# Side-chain choices in a minibinder for the urease operon transcriptional activator

The target is the HTH AraC/XylS-type domain of the urease operon transcriptional activator from Escherichia coli.

Target sequence: QAITHLITQEPQKKWHLDDVAKALFTTPSTLRRHLNREGVSFRQLLLDVRMGMALNYLTFSNYSVFQISHRCGFGSNAYFCDVFKRKYNMTPSQFRLQ

Starting binder sequence: MKTVSEEFEEDLEHLERIIKKLEIQVKLAINAIKNSESPLYALLEAVGHLTQSVENLRRWLEEKVKKYKELA

Co-folded model of the target and the binder:
């Protein structure tokens, strides 16, 4: 919960695990150990948080898919759409049309 | 040019679309939990973004209430 809130405050920031650990007043070793227990890399956690942000933008805003990719911290619209489709089995545009 | 009645009807249609997308978000979350090798992680992830979605719905509704109060 705290990690989700932190990343969504600055979604375009180049977040590293060390940055998140510092903001949560813990060590990189402690945070890495928790993620390892869950079987989740920090990179996957960041992607998952950004995908949740994308769902909310698609639901509540009129931003274009391109604008959403940028606001969620993706440098490539194509990569954003690929990650979204792999996670949700539909494109961002398809989700919006629902 | 839109009347107040037409604008209210458009807002209701928009709310219906928001509700449908929230239903889909819940279904996606349930599916992710069922298919996950780490169900606790999938649950915490789902709670995180669904909590944000409910907060966003609350804000959307408050914005509409404010709009229609100003038209009175």
């Amino acid at each position: 919960q705290a990690i989700t809130h932190l990343i969504t405050q600055e979604p375009q920031k180049k977040w590293h695990l060390d940055d998140v650990a510092k903001a949560l007043f813990t060590t990189p070793s402690t945070l890495r150990r928790h993620l390892n227990r869950e079987g989740v890399s920090f990179r996957q956690l960041l992607l998952d948080v950004r995908m949740g942000m994308a769902l909310n933008y698609l639901t509540f805003s009129n931003y274009s898919v391109f604008q959403i990719s940028h606001r969620c911290g993706f440098g490539s619209n194509a990569y954003f759409c690929d990650v979204f489709k792999r996670k949700y089995n539909m494109t961002p545009s398809q989700f919006r049309l629902q | 040019m839109k009347t107040v009645s037409e604008e209210f009807e458009e807002d209701l249609e928009h709310l219906e679309r928001i509700i449908k997308k929230l239903e889909i978000q819940v279904k996606l979350a349930i599916n992710a939990i069922k298919n996950s090798e780490s169900p606790l992680y999938a649950l915490l992830e789902a709670v995180g973004h669904l909590t944000q979605s409910v907060e966003n719905l609350r804000r959307w509704l408050e914005e509409k209430v404010k709009k229609y109060k100003e038209l009175a």

All structures and effects on binding described here are computed estimates, and none has been tested by experiment.

## Candidate 1

What does K20R, in the binder's first helix, do to the starting design?

The ranking hardly moves. Lys20 rests against target Gln98, whereas Arg20 only grazes it. Both side chains are long and positively charged, which may make them interchangeable. The starting sequence remains the working design.

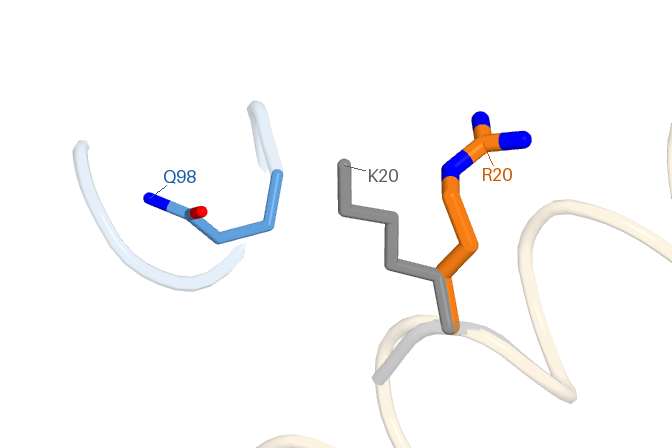
K20R beside target Gln98, with the old side chain in gray, the new one in orange and the target in blue. Only one of the repeated predictions is pictured each time, with dashes for its possible hydrogen bonds; the description keeps to bonds found in a majority of the models.

## Candidate 2

How does K20R+K21L+L28F, all in helix 1, fare?

It outperforms the start in silico and becomes the working design. Arg20 now hydrogen-bonds to the backbone of target Gln98. Leu21 keeps the lysine's contacts with target Thr59 and Phe95 but gives up those with Arg96, including a backbone hydrogen bond.

Where Leu28 meets only target Tyr88, Phe28 also reaches Leu55, Met90 and Phe95. A broad aromatic ring plausibly suits this hydrophobic cluster, although this candidate alone cannot divide the credit among the mutations.

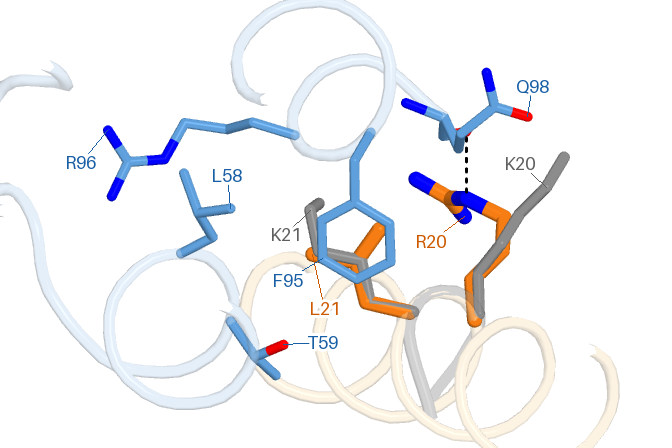
K21L and K20R near target Thr59, Phe95, Arg96 and Gln98.

## Candidate 3

What follows when R20L puts a nonpolar residue at position 20?

The predicted effect is negative, so Arg20 stays. Leucine's side chain cannot hydrogen-bond to the backbone of target Gln98 and scarcely reaches that residue. Binder Arg17 picks up backbone bonds nearby, while binder Glu45 loses its salt bridge to target Lys87. Since lysine and arginine perform alike, a long polar side chain seems preferable here.

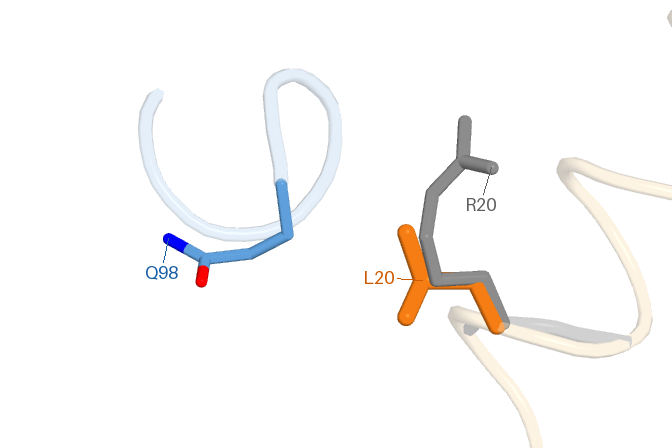
R20L next to target Gln98.

## Candidate 4

How does L40E, in helix 2, compare with the working design?

It ranks about level and is not kept. Leu40 only brushes target Glu38, and Glu40 has no lasting contact with the target, so there is apparently little to lose or gain.

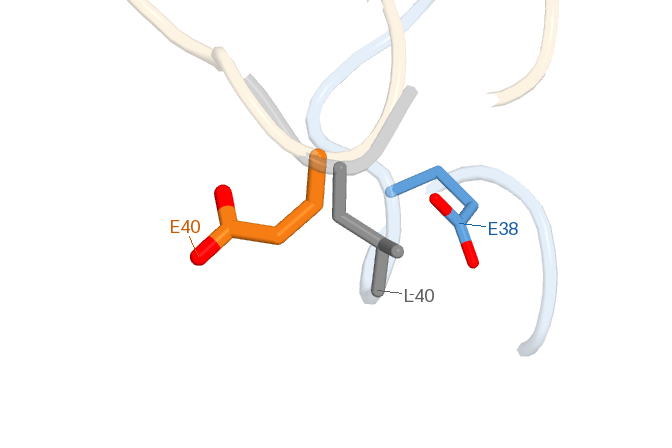
L40E with target Glu38.

## Candidate 5

What happens when L21K restores the original lysine?

The modelled interaction is essentially unchanged, and Leu21 stays. Both residues touch target Thr59 and Phe95, and lysine recovers its bond to the backbone of target Arg96 without net benefit. With this reversal and K20R each neutral, L28F is the likely source of the gain in candidate 2.

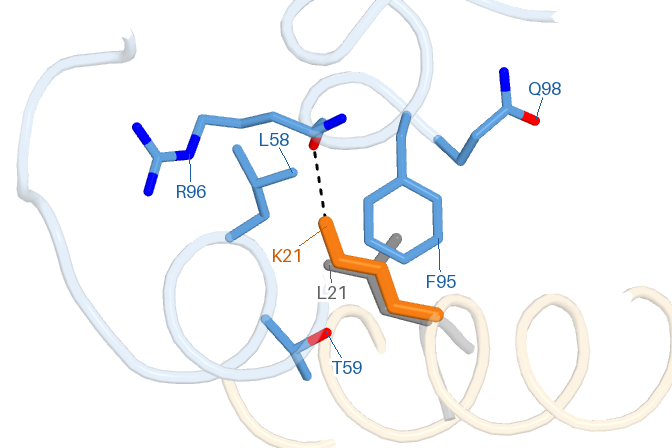
L21K among target Leu58, Thr59, Phe95 and Arg96.

## Candidate 6

E45F exchanges an acid for an aromatic ring in helix 2. What is the result?

The candidate ranks slightly higher and becomes the working design. Glu45 forms a salt bridge with target Lys87 but also sits against the negatively charged target Asp48. Phe45 lies against target Asp48 and Val49, and binder Gln25 gains a hydrogen bond to target Asn56. Relief of charge repulsion and added nonpolar contact probably just outweigh the lost bridge.

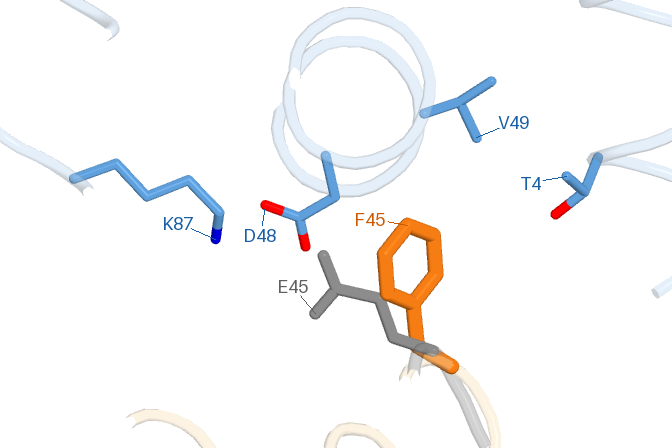
E45F near target Asp48, Val49 and Lys87.

## Candidate 7

Does S38H, in the loop between the helices, change the ranking?

Not appreciably, so Ser38 stays. Serine and histidine both touch target Gly39 and hydrogen-bond to its backbone. The larger side chain appears to do the same job.

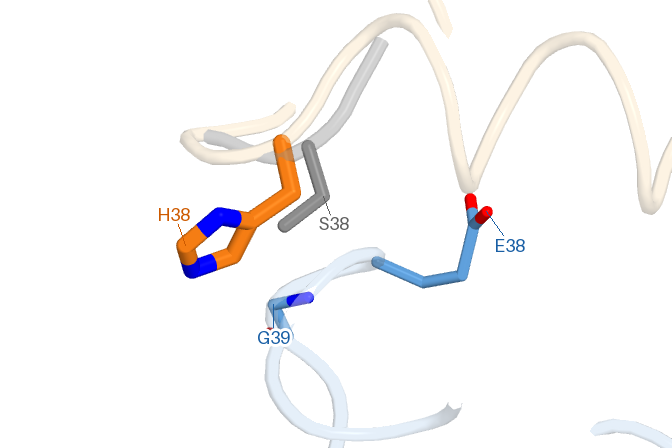
S38H beside target Glu38 and Gly39.

## Candidate 8

S53T adds a methyl group in helix 2. How much does that matter?

The modelled interaction gets much weaker, and Ser53 is retained. Thr53 preserves serine's hydrogen bond to target Asn56 and adds contact with target Phe60. On the other helix, however, binder Leu22 loses target Thr59 and Phe60, and binder Leu21 loses target Phe95. Threonine branches right next to the backbone, which may crowd this spot and unseat helix 1.

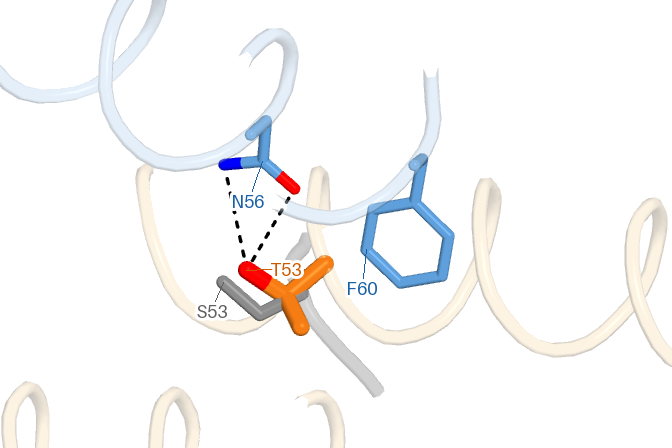
S53T with target Asn56 and Phe60.

## Candidate 9

Where does Q25Y, in helix 1, rank?

Probably lower, so Gln25 stays. Glutamine hydrogen-bonds to target Asn56, Thr59 and the Leu55 backbone while lying against Leu55 and Phe95. Tyrosine keeps only the packing against Leu55, a target residue that binder Phe28 no longer reaches. The rigid ring seems unable to reproduce the bonding of a flexible amide.

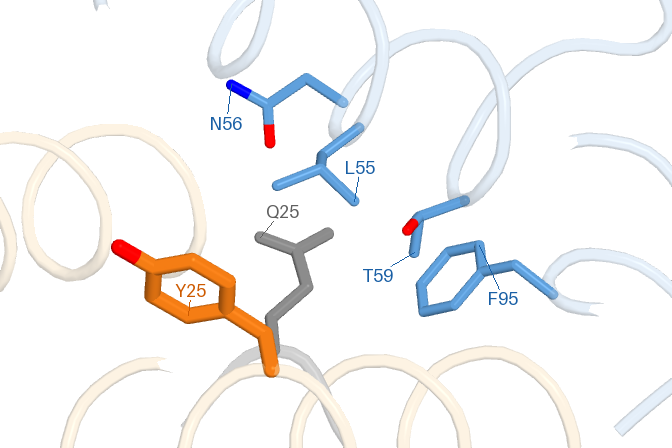
Q25Y amid target Leu55, Asn56, Thr59 and Phe95.

## Candidate 10

What is the effect of E23I, also in helix 1?

The predicted effect is slightly positive, and Ile23 joins the working design. Neither glutamate nor isoleucine makes steady contact with the target, so the contacts do not explain the gain.

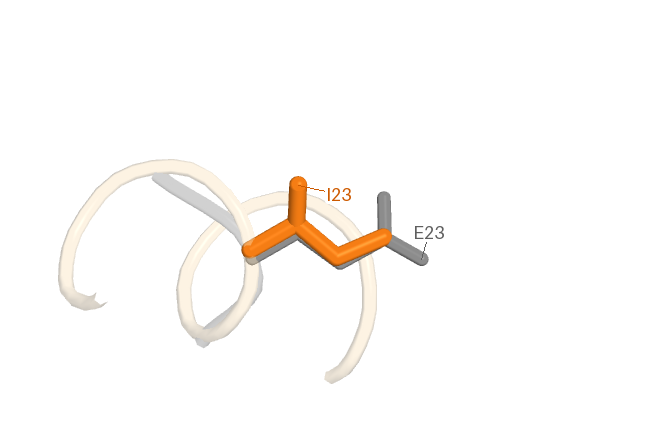
E23I, with no target residue close enough to be drawn.

## Candidate 11

I24L swaps one isomer for another in helix 1. Does the model distinguish them?

The two rank about equally, and Ile24 remains. Both meet target Phe95 and Gln98. Leucine also reaches target Met90, while binder Leu21 loses a contact with target Arg96. Either hydrophobic shape seems adequate.

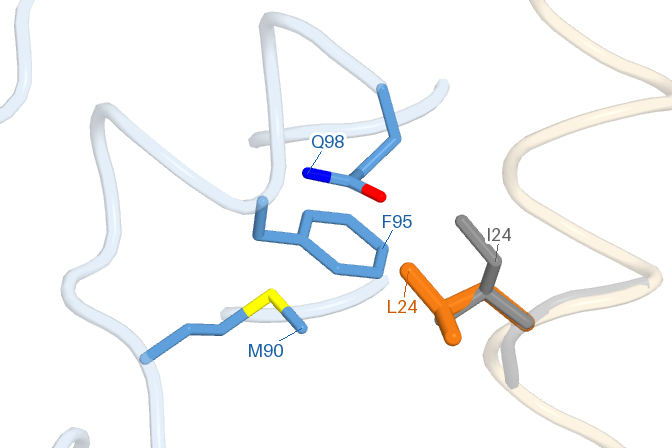
I24L near target Met90, Phe95 and Gln98.

## Candidate 12

How does the design respond to Y41I in helix 2?

The predicted effect is neutral, and Tyr41 is kept. Tyrosine covers target Val40 and Leu45 and hydrogen-bonds to Asp48. Isoleucine instead meets target His34 and Leu35, and its backbone bonds to Glu38. One set of contacts may compensate for the other.

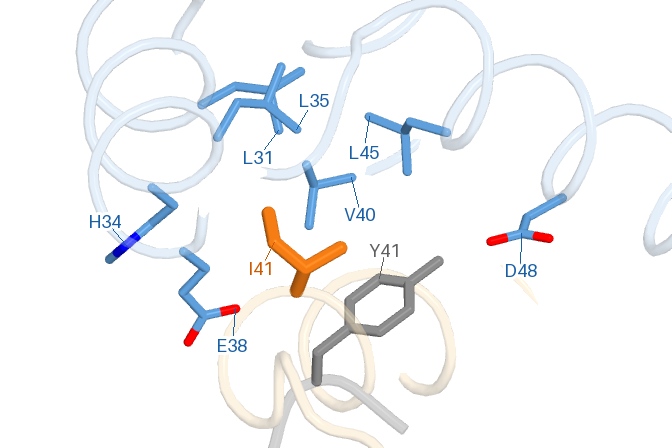
Y41I with target His34, Leu35, Glu38, Val40, Leu45 and Asp48.

## Candidate 13

What comes of I18L in helix 1?

It performs much like the working design in silico and is set aside. Both side chains lean on target Phe60, and leucine adds target Thr59 as binder Leu22 lets go of it. This looks like an even exchange.

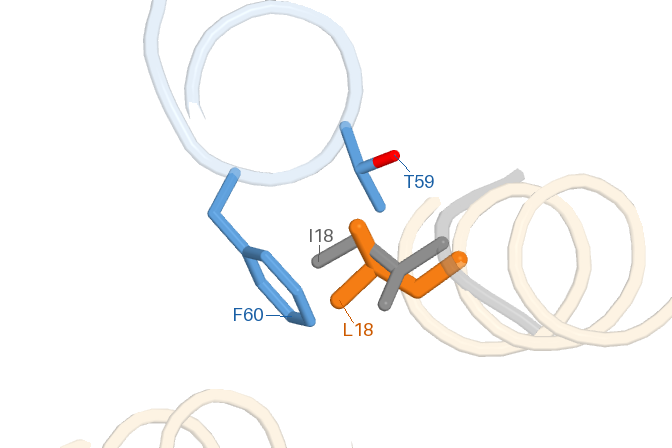
I18L beside target Thr59 and Phe60.

## Candidate 14

L44R places a positive charge on helix 2. Which way does the prediction go?

The modelled interaction gets stronger, making this the working design. Leu44 has no stable partner on the target, whereas Arg44 forms a salt bridge with target Glu38. No other contact changes, so arginine's reach and complementary charge are the likely cause.

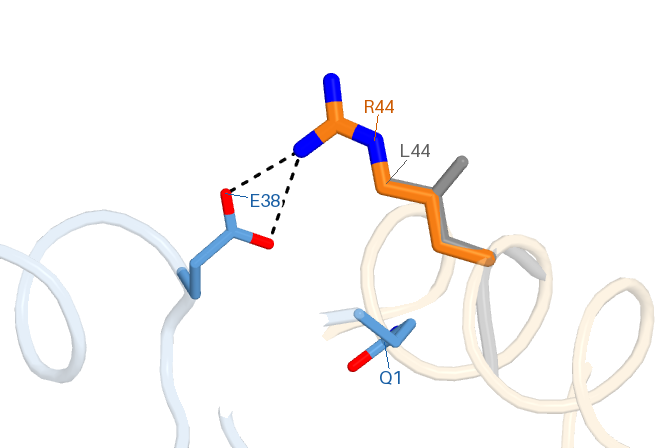
L44R near target Gln1 and Glu38.

## Candidate 15

How does H49T, further along helix 2, perform?

It underperforms in silico, and His49 stays. Histidine lies over target Gly52 and Leu55, but threonine only skims Gly52. Binder Gln25 and Ser53 also lose their hydrogen bonds to target Asn56, although the binder's own Asn56 gains one. Glycine leaves room on a helix surface, which a ring presumably fills better than a short, branched side chain.

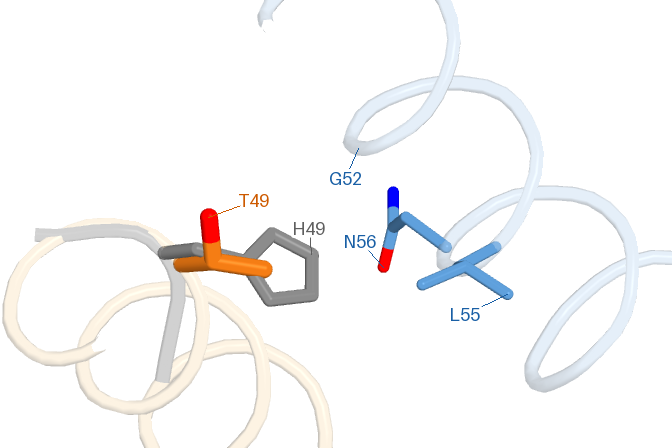
H49T with target Gly52, Leu55 and Asn56.

## Candidate 16

What does L21N, a change to a small polar residue, do?

The ranking holds steady, and Leu21 is retained. Asparagine still touches target Thr59 and Phe95, though it no longer meets Arg96. Similar results for lysine, leucine and asparagine suggest a permissive position.

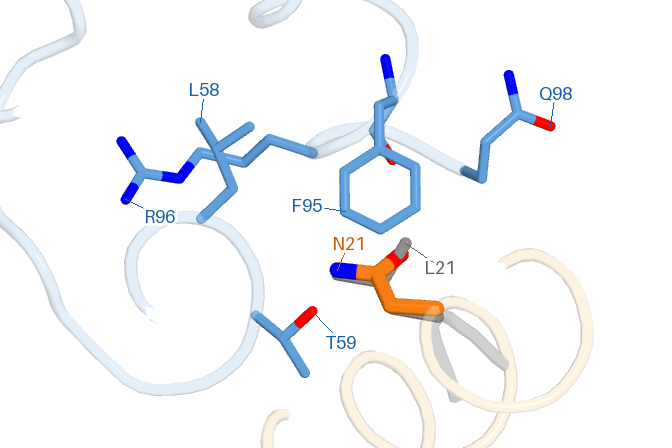
L21N near target Thr59, Phe95 and Arg96.

## Candidate 17

What is the combined effect of Q25D+F28Y+F45L?

The candidate ranks lower, and none of its mutations is carried forward. The shorter Asp25 loses glutamine's hydrogen bonds to target Asn56 and Thr59. Tyr28 keeps target Tyr88 and bonds to the Lys87 backbone, but leaves Leu55, Met90 and Phe95, perhaps because its hydroxyl favors polar surroundings. Leu45 retains target Asp48 but misses Val49. Any of these losses could contribute.

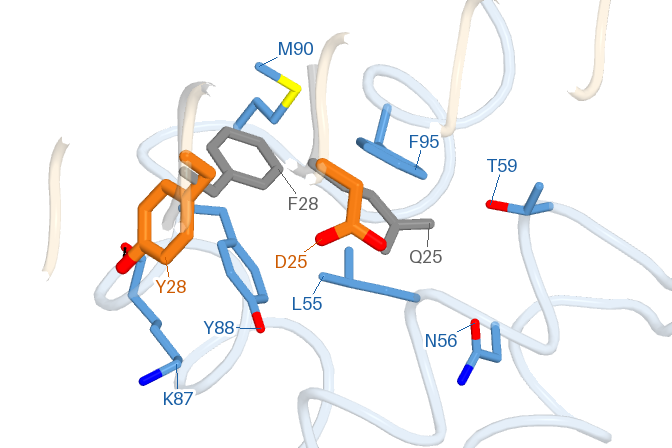
F28Y and Q25D among target Leu55, Asn56, Thr59, Lys87, Tyr88, Met90 and Phe95.

## Candidate 18

How does the isomer swap L57I, in helix 2, turn out?

Its predicted effect is negative, so Leu57 stays. Both residues contact target Phe60. Elsewhere, binder Gln25 loses its bond to target Asn56, and binder Ile18 gains contact with target Thr59. Branching near the backbone may fit poorly, but the contacts offer no clear explanation.

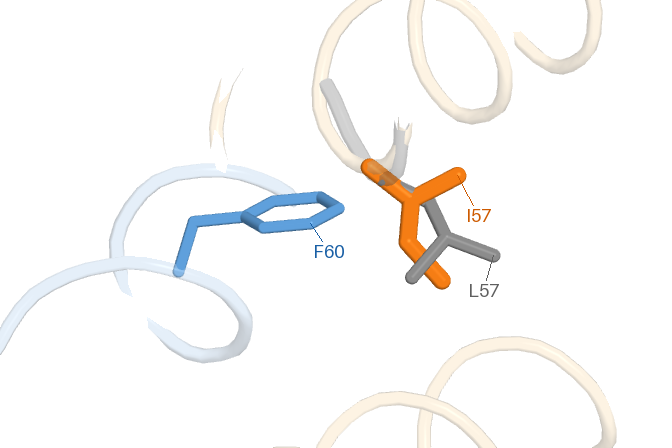
L57I beside target Phe60.

## Candidate 19

What happens with S53Q, which lengthens this helix 2 side chain?

The modelled interaction stays about the same, and Ser53 remains. Glutamine keeps the hydrogen bond to target Asn56 and also rests against it. Binder Leu22 loses target Phe60 and binder Gln25 loses its bond to target Asn56, without evident net cost. Since a larger residue is tolerated, threonine's penalty more likely reflects branching than size.

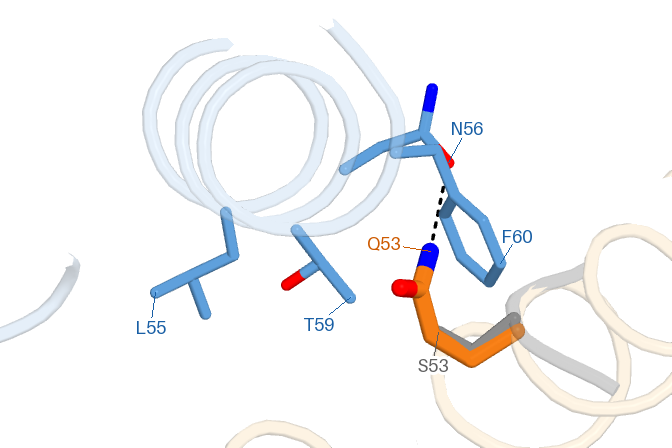
S53Q near target Leu55, Asn56, Thr59 and Phe60.

## The final design and what the target wants

Candidate 14 is the best overall. It carries K20R+K21L+E23I+L28F+L44R+E45F and ranks far higher than the start, with a confidently predicted interface.

Final binder sequence: MKTVSEEFEEDLEHLERIIRLLIIQVKFAINAIKNSESPLYALRFAVGHLTQSVENLRRWLEEKVKKYKELA

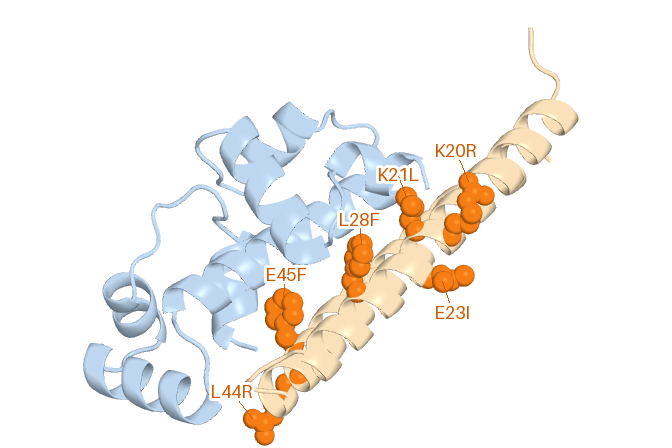
The whole final complex, with the target in pale blue, the binder in pale orange and side chains that differ from the start as orange spheres.

On binder helix 1, the predictions favor phenylalanine at 28 for the target's Leu55, Tyr88, Met90 and Phe95 cluster, and probably glutamine at 25 for hydrogen bonds to target Asn56 and Thr59. A long, basic residue suits position 20 beside target Gln98. Aliphatic binder residues at 18 and 22 join Leu57 of helix 2 around target Phe60.

On helix 2, they favor arginine at 44 opposite target Glu38, histidine at 49 over target Gly52, and serine or glutamine at 53 to bond with target Asn56. Phenylalanine at 45 is modestly preferred to an acid next to target Asp48. Binder positions 18, 21, 24, 38, 40 and 41 tolerate the alternatives tried.

The predictions argue against leucine at binder position 20, probably against tyrosine at 25, and against the β-branched residues tried at 49, 53 and 57, above all threonine at 53.